# Mutations in a minibinder against a phosphoribulokinase/uridine kinase domain-containing protein

Our target was a phosphoribulokinase/uridine kinase domain-containing protein from Debaryomycetaceae.

Target sequence: MTTLSISIEFLSSAIRNYDPATADKPLVIGISGPQGSGKSYLTKQLTDALKEKFPILNIVSFSSDDLYLTHEAQNKLNEIAKTDNNKLLQGRGLPGTHDLELATKVFDSLINSGADRHVVKIPSYNKAAFNGEGDRASEDKWTSVTSPANIVIFEGWFNGFRPLHIDQVRLKFLTSDPSDILQRHRLYQLESINLGLEEYAKLWDLFDKFIFIETPDINNVYKWRIEQEHELIQANGVGMNDEQVVKFVDRYMPVYRLYYKKMCTEGTVKEKDSNLSLVIDENRNVVSSRTL

Starting minibinder sequence: GEFDKLDAAVPQKAADAGMTPRGAARLMKGNAEKLLREDQEALSGVKDSPDPDSPANKARKRSLRAHMRLLRRIIRRLSQ

Here is the predicted structure of the unmutated complex.
């Protein structure tokens, strides 16, 4: 029993009932999982397995990481964030650091292609550019795919995180202990993240099926990201030490603190049994699953 | 209403953290007082900026003042 085998079983009915000759849009599959949880590995395995099992279907996969702002746009955001001492938005990663106009265009091209076949360029992001700060790759390095797509798979670490009612954000802050990760930030900075998620929720609204990796202890992200970085250092000879990884993960933790539990409780697709939870232990072994 | 959620949150925080409802209310009041001080400092900073009446700064002042009014109501409620 693996995350892949459970995911294939979960999707099997929807894909078998999908007829590209009569369908008016692709089947859109959202995938979510914390950093280091194996989300990207699952996405690659699933994409490859579905292409092999359904060779007639045009299957396209990409990541929210492909949609980050350009280096120049992120630098402009960094300058505004620095004036406000807003650590959350200084650097790519969190809600507010993606080019959602680009995202809308890409999804529209993949989903609403009409009768004509055409080439869609899927953005690519070079994380190594500018000494690791990253930049959008030039368009000649983007992946070309044919539209219309039949299946679109979109993975991201906060896919499915929807804005809370603002009173809930305020209440979580007001009830937080002095040691709570939320206390490292100002409330209005957290409220700004919450407002920004409204535009991302429009992307989640496109999902027909949603698969998410669940952990009983979100602090496992620290362990998993450290393990991932050790593997990168072993392969590439450079990377972050453990202390640097902890500081890196700390910047993401307020978002998990606000949104992860609710996403795991409710999923993000409204239709019943359209959300799959894959519960993993600290070693990323599947221990249970459920549909929502 | 907004006060119904606050009234329920005090006993919920107390249960979650293993403290008395009075202790939870005191913690939450302290958080609200901290936020009020931060808003007061932010508002003063906008007023002292080079262009305090720009459309962006006017909107920020309005938002800060509204938030400060809410925090004062919360502090009064938690003081009862």
């Amino acid at each position: 029993m693996t995350t892949l085998s459970i995911s294939i079983e979960f999707l099997s009915s929807a894909i078998r009932n999908y007829d590209p000759a009569t369908a008016d849009k692709p089947l859109v599959i959202g995938i979510s999982g914390p950093q280091g949880s194996g989300k990207s590995y699952l996405t690659k395995q699933l994409t490859d397995a579905l292409k092999e099992k359904f060779p007639i279907l045009n299957i396209v996969s990409f990541s929210s990481d492909d949609l980050y702002l350009t280096h120049e746009a992120q630098n402009k955001l960094n300058e505004i964030a620095k004036t406000d001492n807003n650590k959350l938005l200084q650097g790519r990663g969190l809600p507010g650091t993606h080019d959602l106009e680009l995202a809308t265009k890409v999804f529209d091209s993949l989903i609403n292609s009409g009768a004509d076949r055409h080439v869609v360029k899927i953005p690519s992001y070079n994380k190594a550019a500018f000494n690791g700060e990253g930049d959008r790759a030039s368009e000649d390095k983007w992946t070309s795919v044919t539209s219309p797509a039949n299946i679109v798979i979109f993975e991201g670490w906060f896919n499915g995180f929807r804005p809370l009612h603002i009173d809930q954000v305020r209440l979580k802050f007001l009830t937080s202990d002095p040691s709570d990760i939320l206390q490292r930030h100002r409330l209005y900075q957290l409220e700004s993240i919450n407002l920004g998620l409204e535009e991302y929720a429009k992307l989640w609204d496109l999902f027909d099926k949603f698969i998410f990796i669940e952990t009983p202890d979100i602090n496992n992200v620290y362990k998993w990201r450290i393990e991932q970085e050790h593997e990168l250092i072993q392969a590439n000879g450079v990377g972050m030490n453990d202390e640097q990884v902890v500081k890196f993960v700390d910047r993401y933790m307020p978002v998990y603190r606000l949104y992860y539990k609710k996403m795991c409780t409710e999923g993000t697709v409204k239709e019943k049994d359209s959300n799959l939870s894959l519960v993993i232990d600290e070693n990323r072994n599947v221990v249970s699953s459920r549909t929502l | 209403g907004e006060f119904d959620k606050l009234d329920a949150a005090v006993p919920q925080k107390a249960a979650d953290a293993g403290m008395t409802p009075r202790g939870a209310a005191r913690l939450m009041k302290g958080n609200a007082e901290k936020l009020l001080r931060e808003d007061q400092e932010a508002l003063s900073g906008v007023k002292d900026s080079p262009d305090p009446d720009s459309p962006a700064n006017k909107a920020r002042k309005r938002s800060l003042r509204a938030h400060m009014r809410l925090l004062r109501r919360i502090i009064r409620r938690l003081s009862q």

Nothing was measured in a laboratory; the structures and the effect of each mutation were all computed predictions.

## E38D

We began in the binder's second helix with E38D, which improved predicted binding over the starting design. Glu38 had rested against the target's Arg186 and formed a salt bridge with it. The shorter aspartate still touched that arginine, but the salt bridge passed to the binder's Glu41, so the gain may have come from a better arrangement of acidic groups around the positive charge. This mutant became the parent, the design on which further mutations were made.

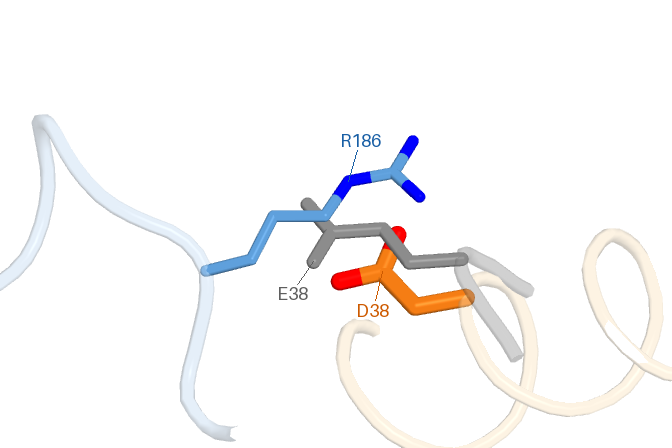
E38D beside the target's Arg186, with the old side chain in gray, the new one in orange and target residues in blue. The close-ups each come from a single predicted structure, whose polar contacts are dashed; the text goes by what most predictions agree on, which may be fewer bonds.

## N31G

With N31G, in the same helix, predicted binding was greatly reduced. Asn31 had hydrogen-bonded to the target's backbone at Phe173, Leu174 and Ser176, and to its Gln183, while lying against Leu174. The glycine mutant could not be placed reliably on the target, leaving us no new contacts to interpret. Removing the side chain probably left a gap in the interface, and glycine may also have loosened the helix.

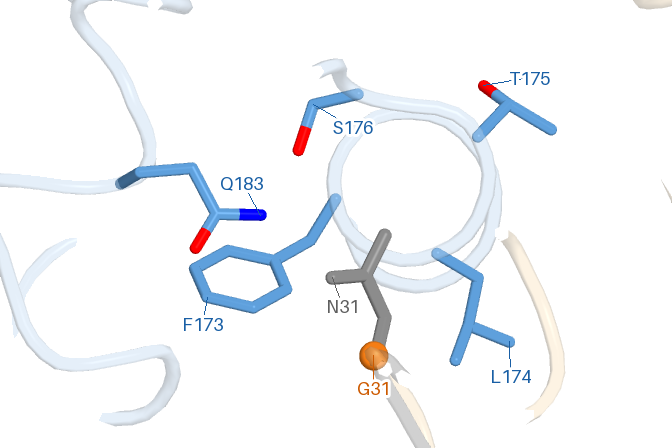
N31G, superimposed on the parent's pose, with target residues Phe173 to Ser176 and Gln183.

## A9I

In the first helix, A9I left predicted binding essentially unchanged. Isoleucine met the target's Leu171, just as alanine had. Nearby, the binder's Glu2 reached the target's Asp167, and its Phe3 reached the target's Arg170 and Leu171. Those added contacts brought no clear benefit, and Ala9 stayed.

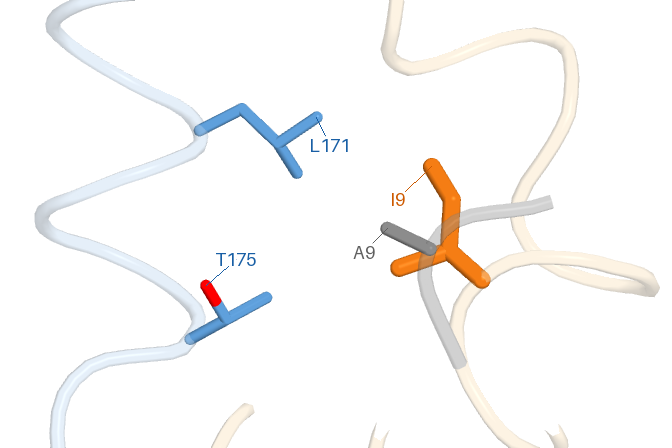
A9I with the target's Leu171 and Thr175.

## E2F

Predicted binding improved with E2F, near the start of the first helix. Glu2 had made no lasting contact, whereas the phenylalanine ring lay across the target's Asp167, Arg170 and Leu171. An aromatic ring can cover a leucine and the hydrocarbon stem of an arginine, which plausibly suited this patch.

Elsewhere, the binder's Lys5 and Arg60 formed salt bridges to the target's Asp167 and Asp84, respectively. The binder's His67 met the target's Leu187, while its Ala9 drew back from the target's Leu171. E2F joined E38D in the parent.

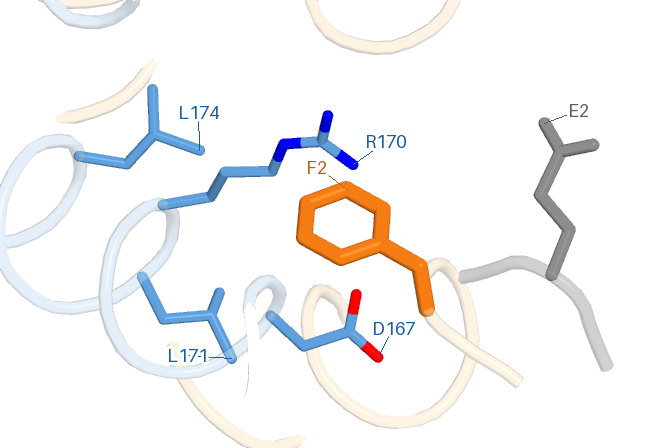
E2F, with the earlier binder superimposed on the new pose, beside the target's Asp167, Arg170, Leu171 and Leu174.

## E41D

Back in the second helix, E41D made no real difference to predicted binding. Glu41 had formed a salt bridge with the target's Arg186, which aspartate only grazed. The binder's Lys34 also lost its hydrogen bond to the target's Gln183 backbone. Apparently this particular salt bridge was dispensable, perhaps because the binder's Asp38 remained near the arginine. The parent kept Glu41.

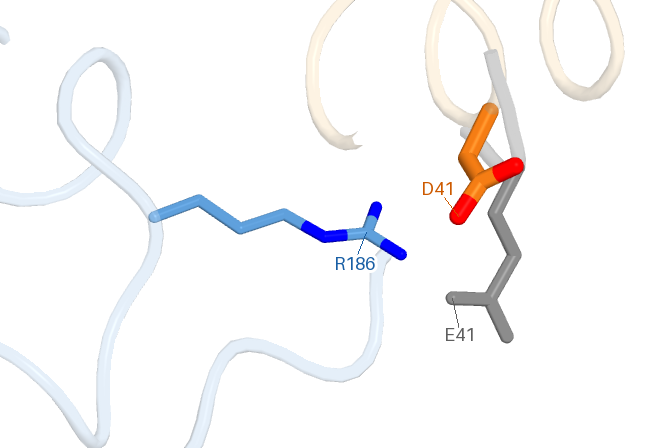
E41D next to the target's Arg186.

## H67D

The third-helix mutant H67D was about level with the parent in predicted binding. His67 had leaned on the target's Leu187, while aspartate found no steady partner. The binder's Arg60 lost its salt bridge to the target's Asp84, and its Lys34 and Leu70 lost contacts too. In return, the binder's Asp38 formed a salt bridge with the target's Arg186, and its Lys5 touched the target's Leu171. These changes may have offset one another, and the mutation was not kept.

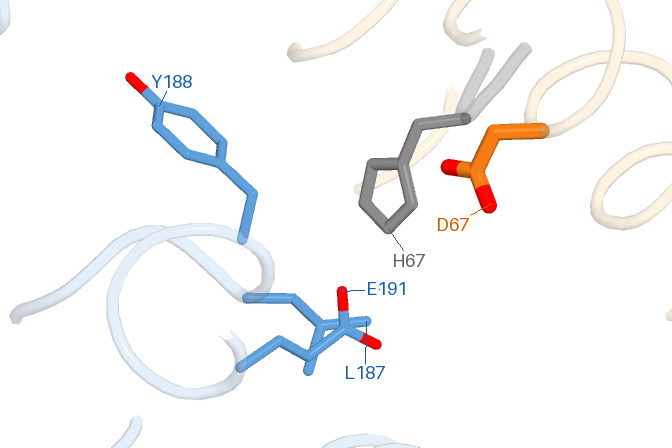
H67D with the target's Leu187, Tyr188 and Glu191.

## L6F

L6F put an aromatic ring further along the first helix, and predicted binding stayed much the same. Leu6 had touched the target's Leu171; phenylalanine extended that contact to Leu174 and Thr175. Other binder residues gained contacts as well, but Lys5 lost its salt bridge to the target's Asp167, and Lys13 lost its hold on the target's Thr175. The larger side chain seemed to exchange some interactions for others, and Leu6 remained.

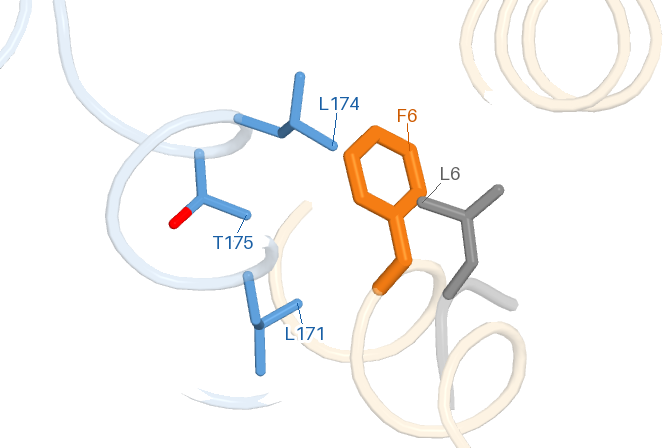
L6F beside the target's Leu171, Leu174 and Thr175.

## L71M

Predicted binding was effectively unchanged by L71M in the third helix. Neither leucine nor methionine engaged the target consistently. The binder's Met28 slipped away from the target's Leu174 at no evident cost, and the parent stood.

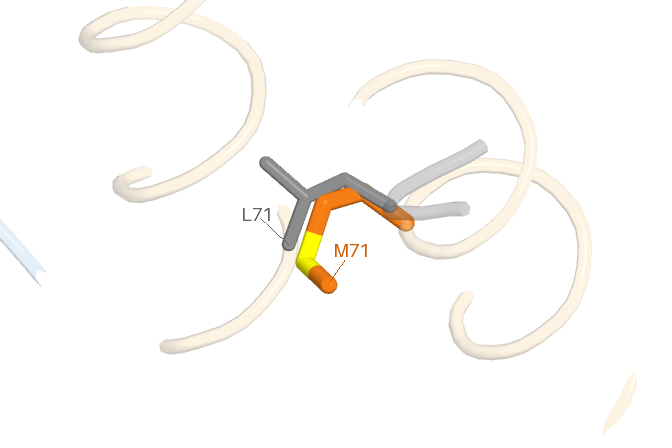
L71M, with no target residue near enough to be drawn.

## F2H

Returning to position 2, we saw predicted binding reduced by F2H. Phenylalanine had covered the target's Asp167, Arg170 and Leu171, but histidine held no stable contact. Among other shifts, the binder's Arg60 and His67 lost the interactions that had arrived with E2F. Since neither glutamate nor histidine settled here, the patch appeared to prefer a large, nonpolar side chain. Phe2 was retained.

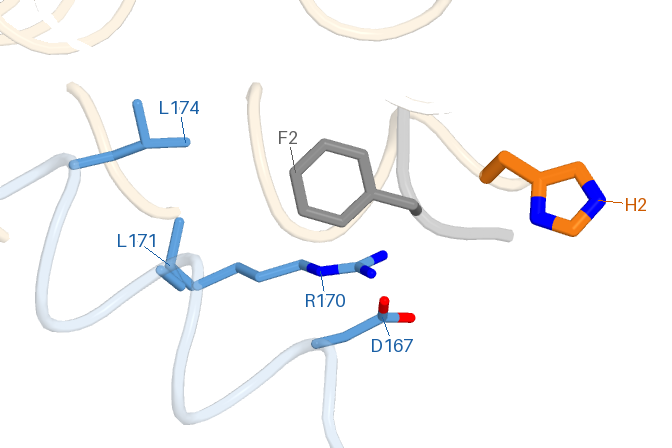
F2H with the target's Asp167, Arg170, Leu171 and Leu174.

## K13S

K13S, in the first helix, reduced predicted binding. Lys13 had lain along the target's Thr175, hydrogen-bonded to its backbone and formed a salt bridge with the target's Asp177. Serine still touched Thr175 but made neither polar interaction. It most likely lacked the reach and positive charge that suited this site, and the parent kept its lysine.

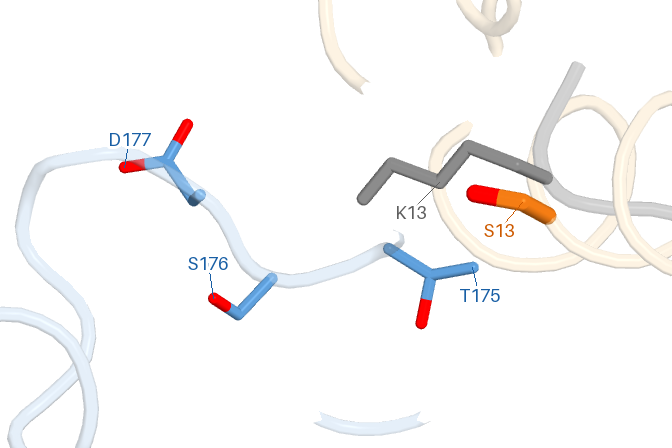
K13S beside the target's Thr175, Ser176 and Asp177.

## N31Q

N31Q lengthened a second-helix side chain by a single methylene, and predicted binding was sharply reduced. Glutamine preserved the hydrogen bond to the target's Ser176 backbone but lost asparagine's interactions with Phe173, Leu174 and Gln183. The binder's Met28 and Lys34 also lost contacts. Because the amide group was the same, length was the likely problem: this site seemed to demand a close fit. Asn31 stayed.

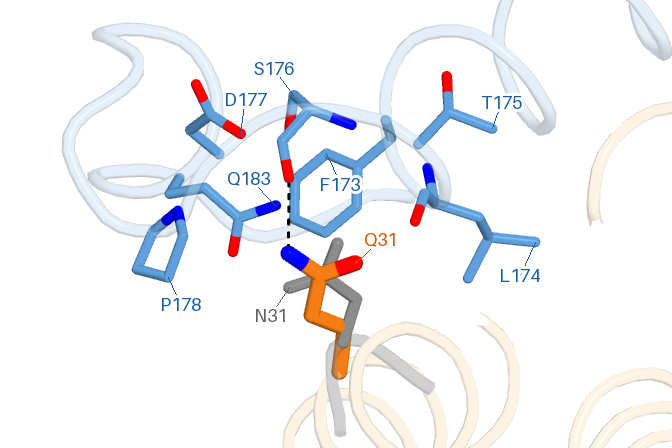
N31Q with target residues Phe173 to Pro178 and Gln183.

## D39W

Further along that helix, the D39W mutant showed reduced predicted binding. Asp39 had only brushed the target's Tyr188, whereas tryptophan pressed against both Leu187 and Tyr188. Meanwhile, the binder's His67 lost the target's Leu187, and its Met28 lost the target's Leu174. The bulky ring may have disturbed the surrounding fit by more than its own contacts were worth. It was not carried forward.

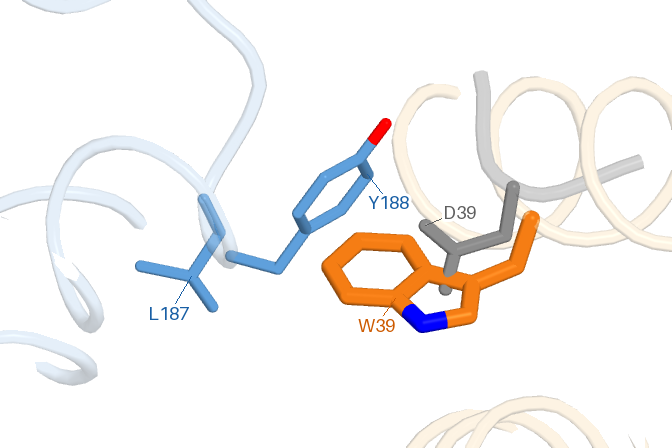
D39W next to the target's Leu187 and Tyr188.

## A9S

With A9S in the first helix, predicted binding hardly moved. Serine, like alanine in this parent, only skimmed the target's Leu171 and Thr175. The binder's His67 gained a hydrogen bond to the target's Glu191, while its Met28 parted from the target's Leu174. Together with A9I, this suggested a tolerant position, and alanine remained there.

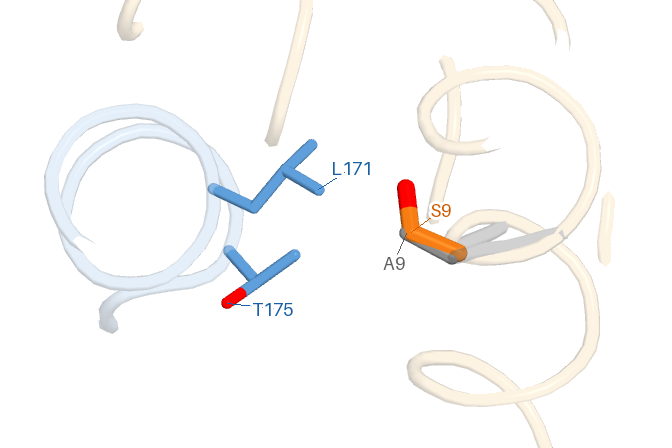
A9S with the target's Leu171 and Thr175.

## E33Q

E33Q removed a negative charge from the second helix without appreciably changing predicted binding. Neither side chain had a persistent target partner, and no other contacts shifted. The charge presumably mattered little to the interface, and the parent kept Glu33.

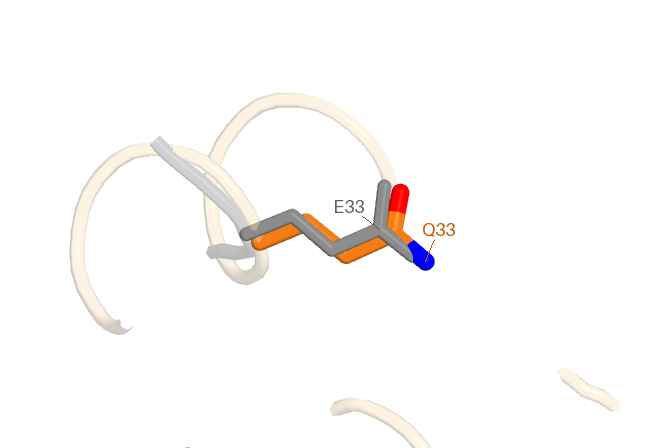
E33Q, with no target residue within drawing distance.

## L35A

L35A shortened a side chain in the second helix and improved predicted binding. Leu35 had sat against the target's Phe173 and Leu187, and alanine still touched both. Around it, the binder's Lys34 moved its hydrogen bond from the target's Gln183 backbone to the His185 backbone. The binder's Asp38 gained a salt bridge with the target's Arg186, and its His67 reached the target's Tyr188. One interpretation is that the smaller residue let the helices settle more snugly. This mutant became the parent.

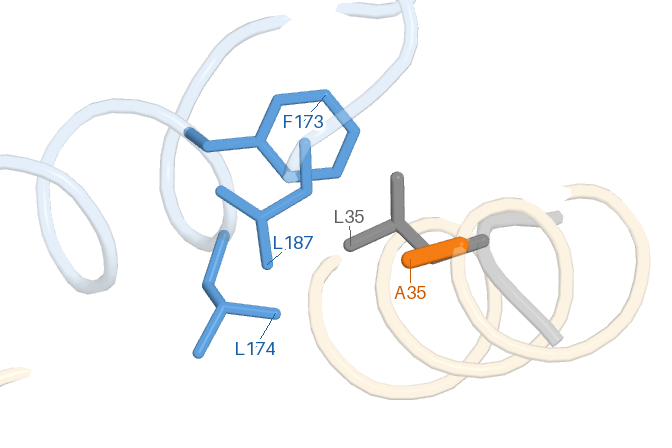
L35A beside the target's Phe173, Leu174 and Leu187.

## N31V

On that parent, N31V left predicted binding about the same. Valine gave up all of asparagine's hydrogen bonds and instead nestled against the target's Phe173, Leu174 and Gln183, while the binder's Met28, Lys34 and Ala35 lost some contact.

Set beside glycine and glutamine, this suggested that compact filling of the site mattered more than the hydrogen bonds themselves. Only valine was tried alongside Ala35, however, so that background may have contributed. The parent retained Asn31.

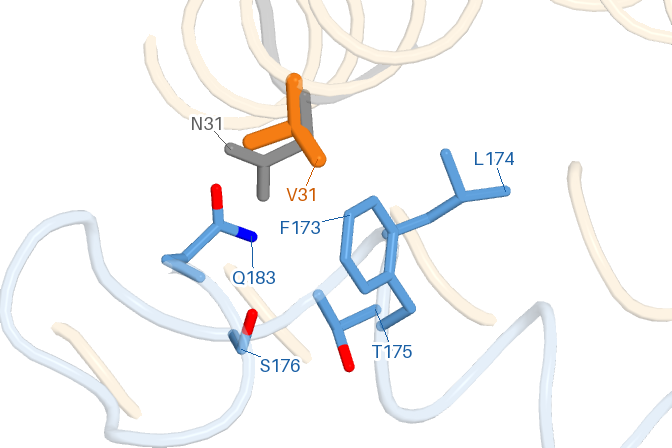
N31V with target residues Phe173 to Ser176 and Gln183.

## E2F, L35A and E38D together

The best design carried E2F, L35A and E38D. Its predicted binding was greatly improved over the start, and its interface was modelled with confidence.

Final sequence: GFFDKLDAAVPQKAADAGMTPRGAARLMKGNAEKALRDDQEALSGVKDSPDPDSPANKARKRSLRAHMRLLRRIIRRLSQ

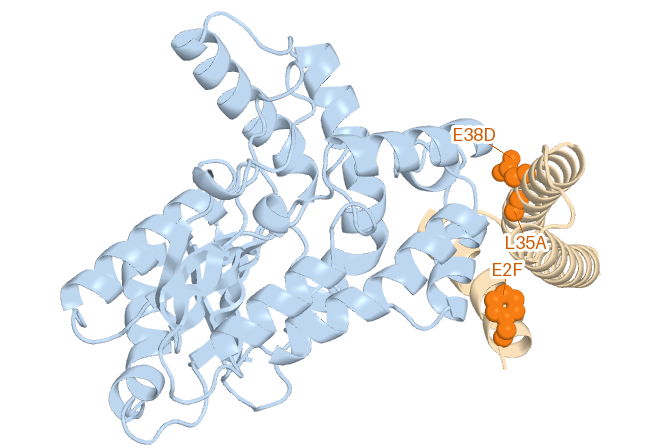
The whole final complex, with the target in pale blue, the binder in pale orange and the side chains from E2F, L35A and E38D as orange spheres.

So what did this target want from a binder? Along the target's stretch from Asp167 to Asp177, the predictions favored a nonpolar aromatic ring at binder position 2 and a long, positive side chain at 13. At binder position 31 they favored a compact residue, either asparagine or, at least alongside Ala35, valine. They also preferred a small alanine at binder position 35, against the target's Phe173 and Leu187, and a short acidic residue at 38, beside the target's Arg186.

The predictions argued against glutamate or histidine at binder position 2, serine at 13, tryptophan at 39 and, most strongly, glycine or glutamine at 31. The mutations tried at binder positions 6, 9, 33, 41, 67 and 71 were tolerated without benefit. Overall, the predictions favored matching each side chain's size and chemistry to its site, and extra contacts alone were a poor guide.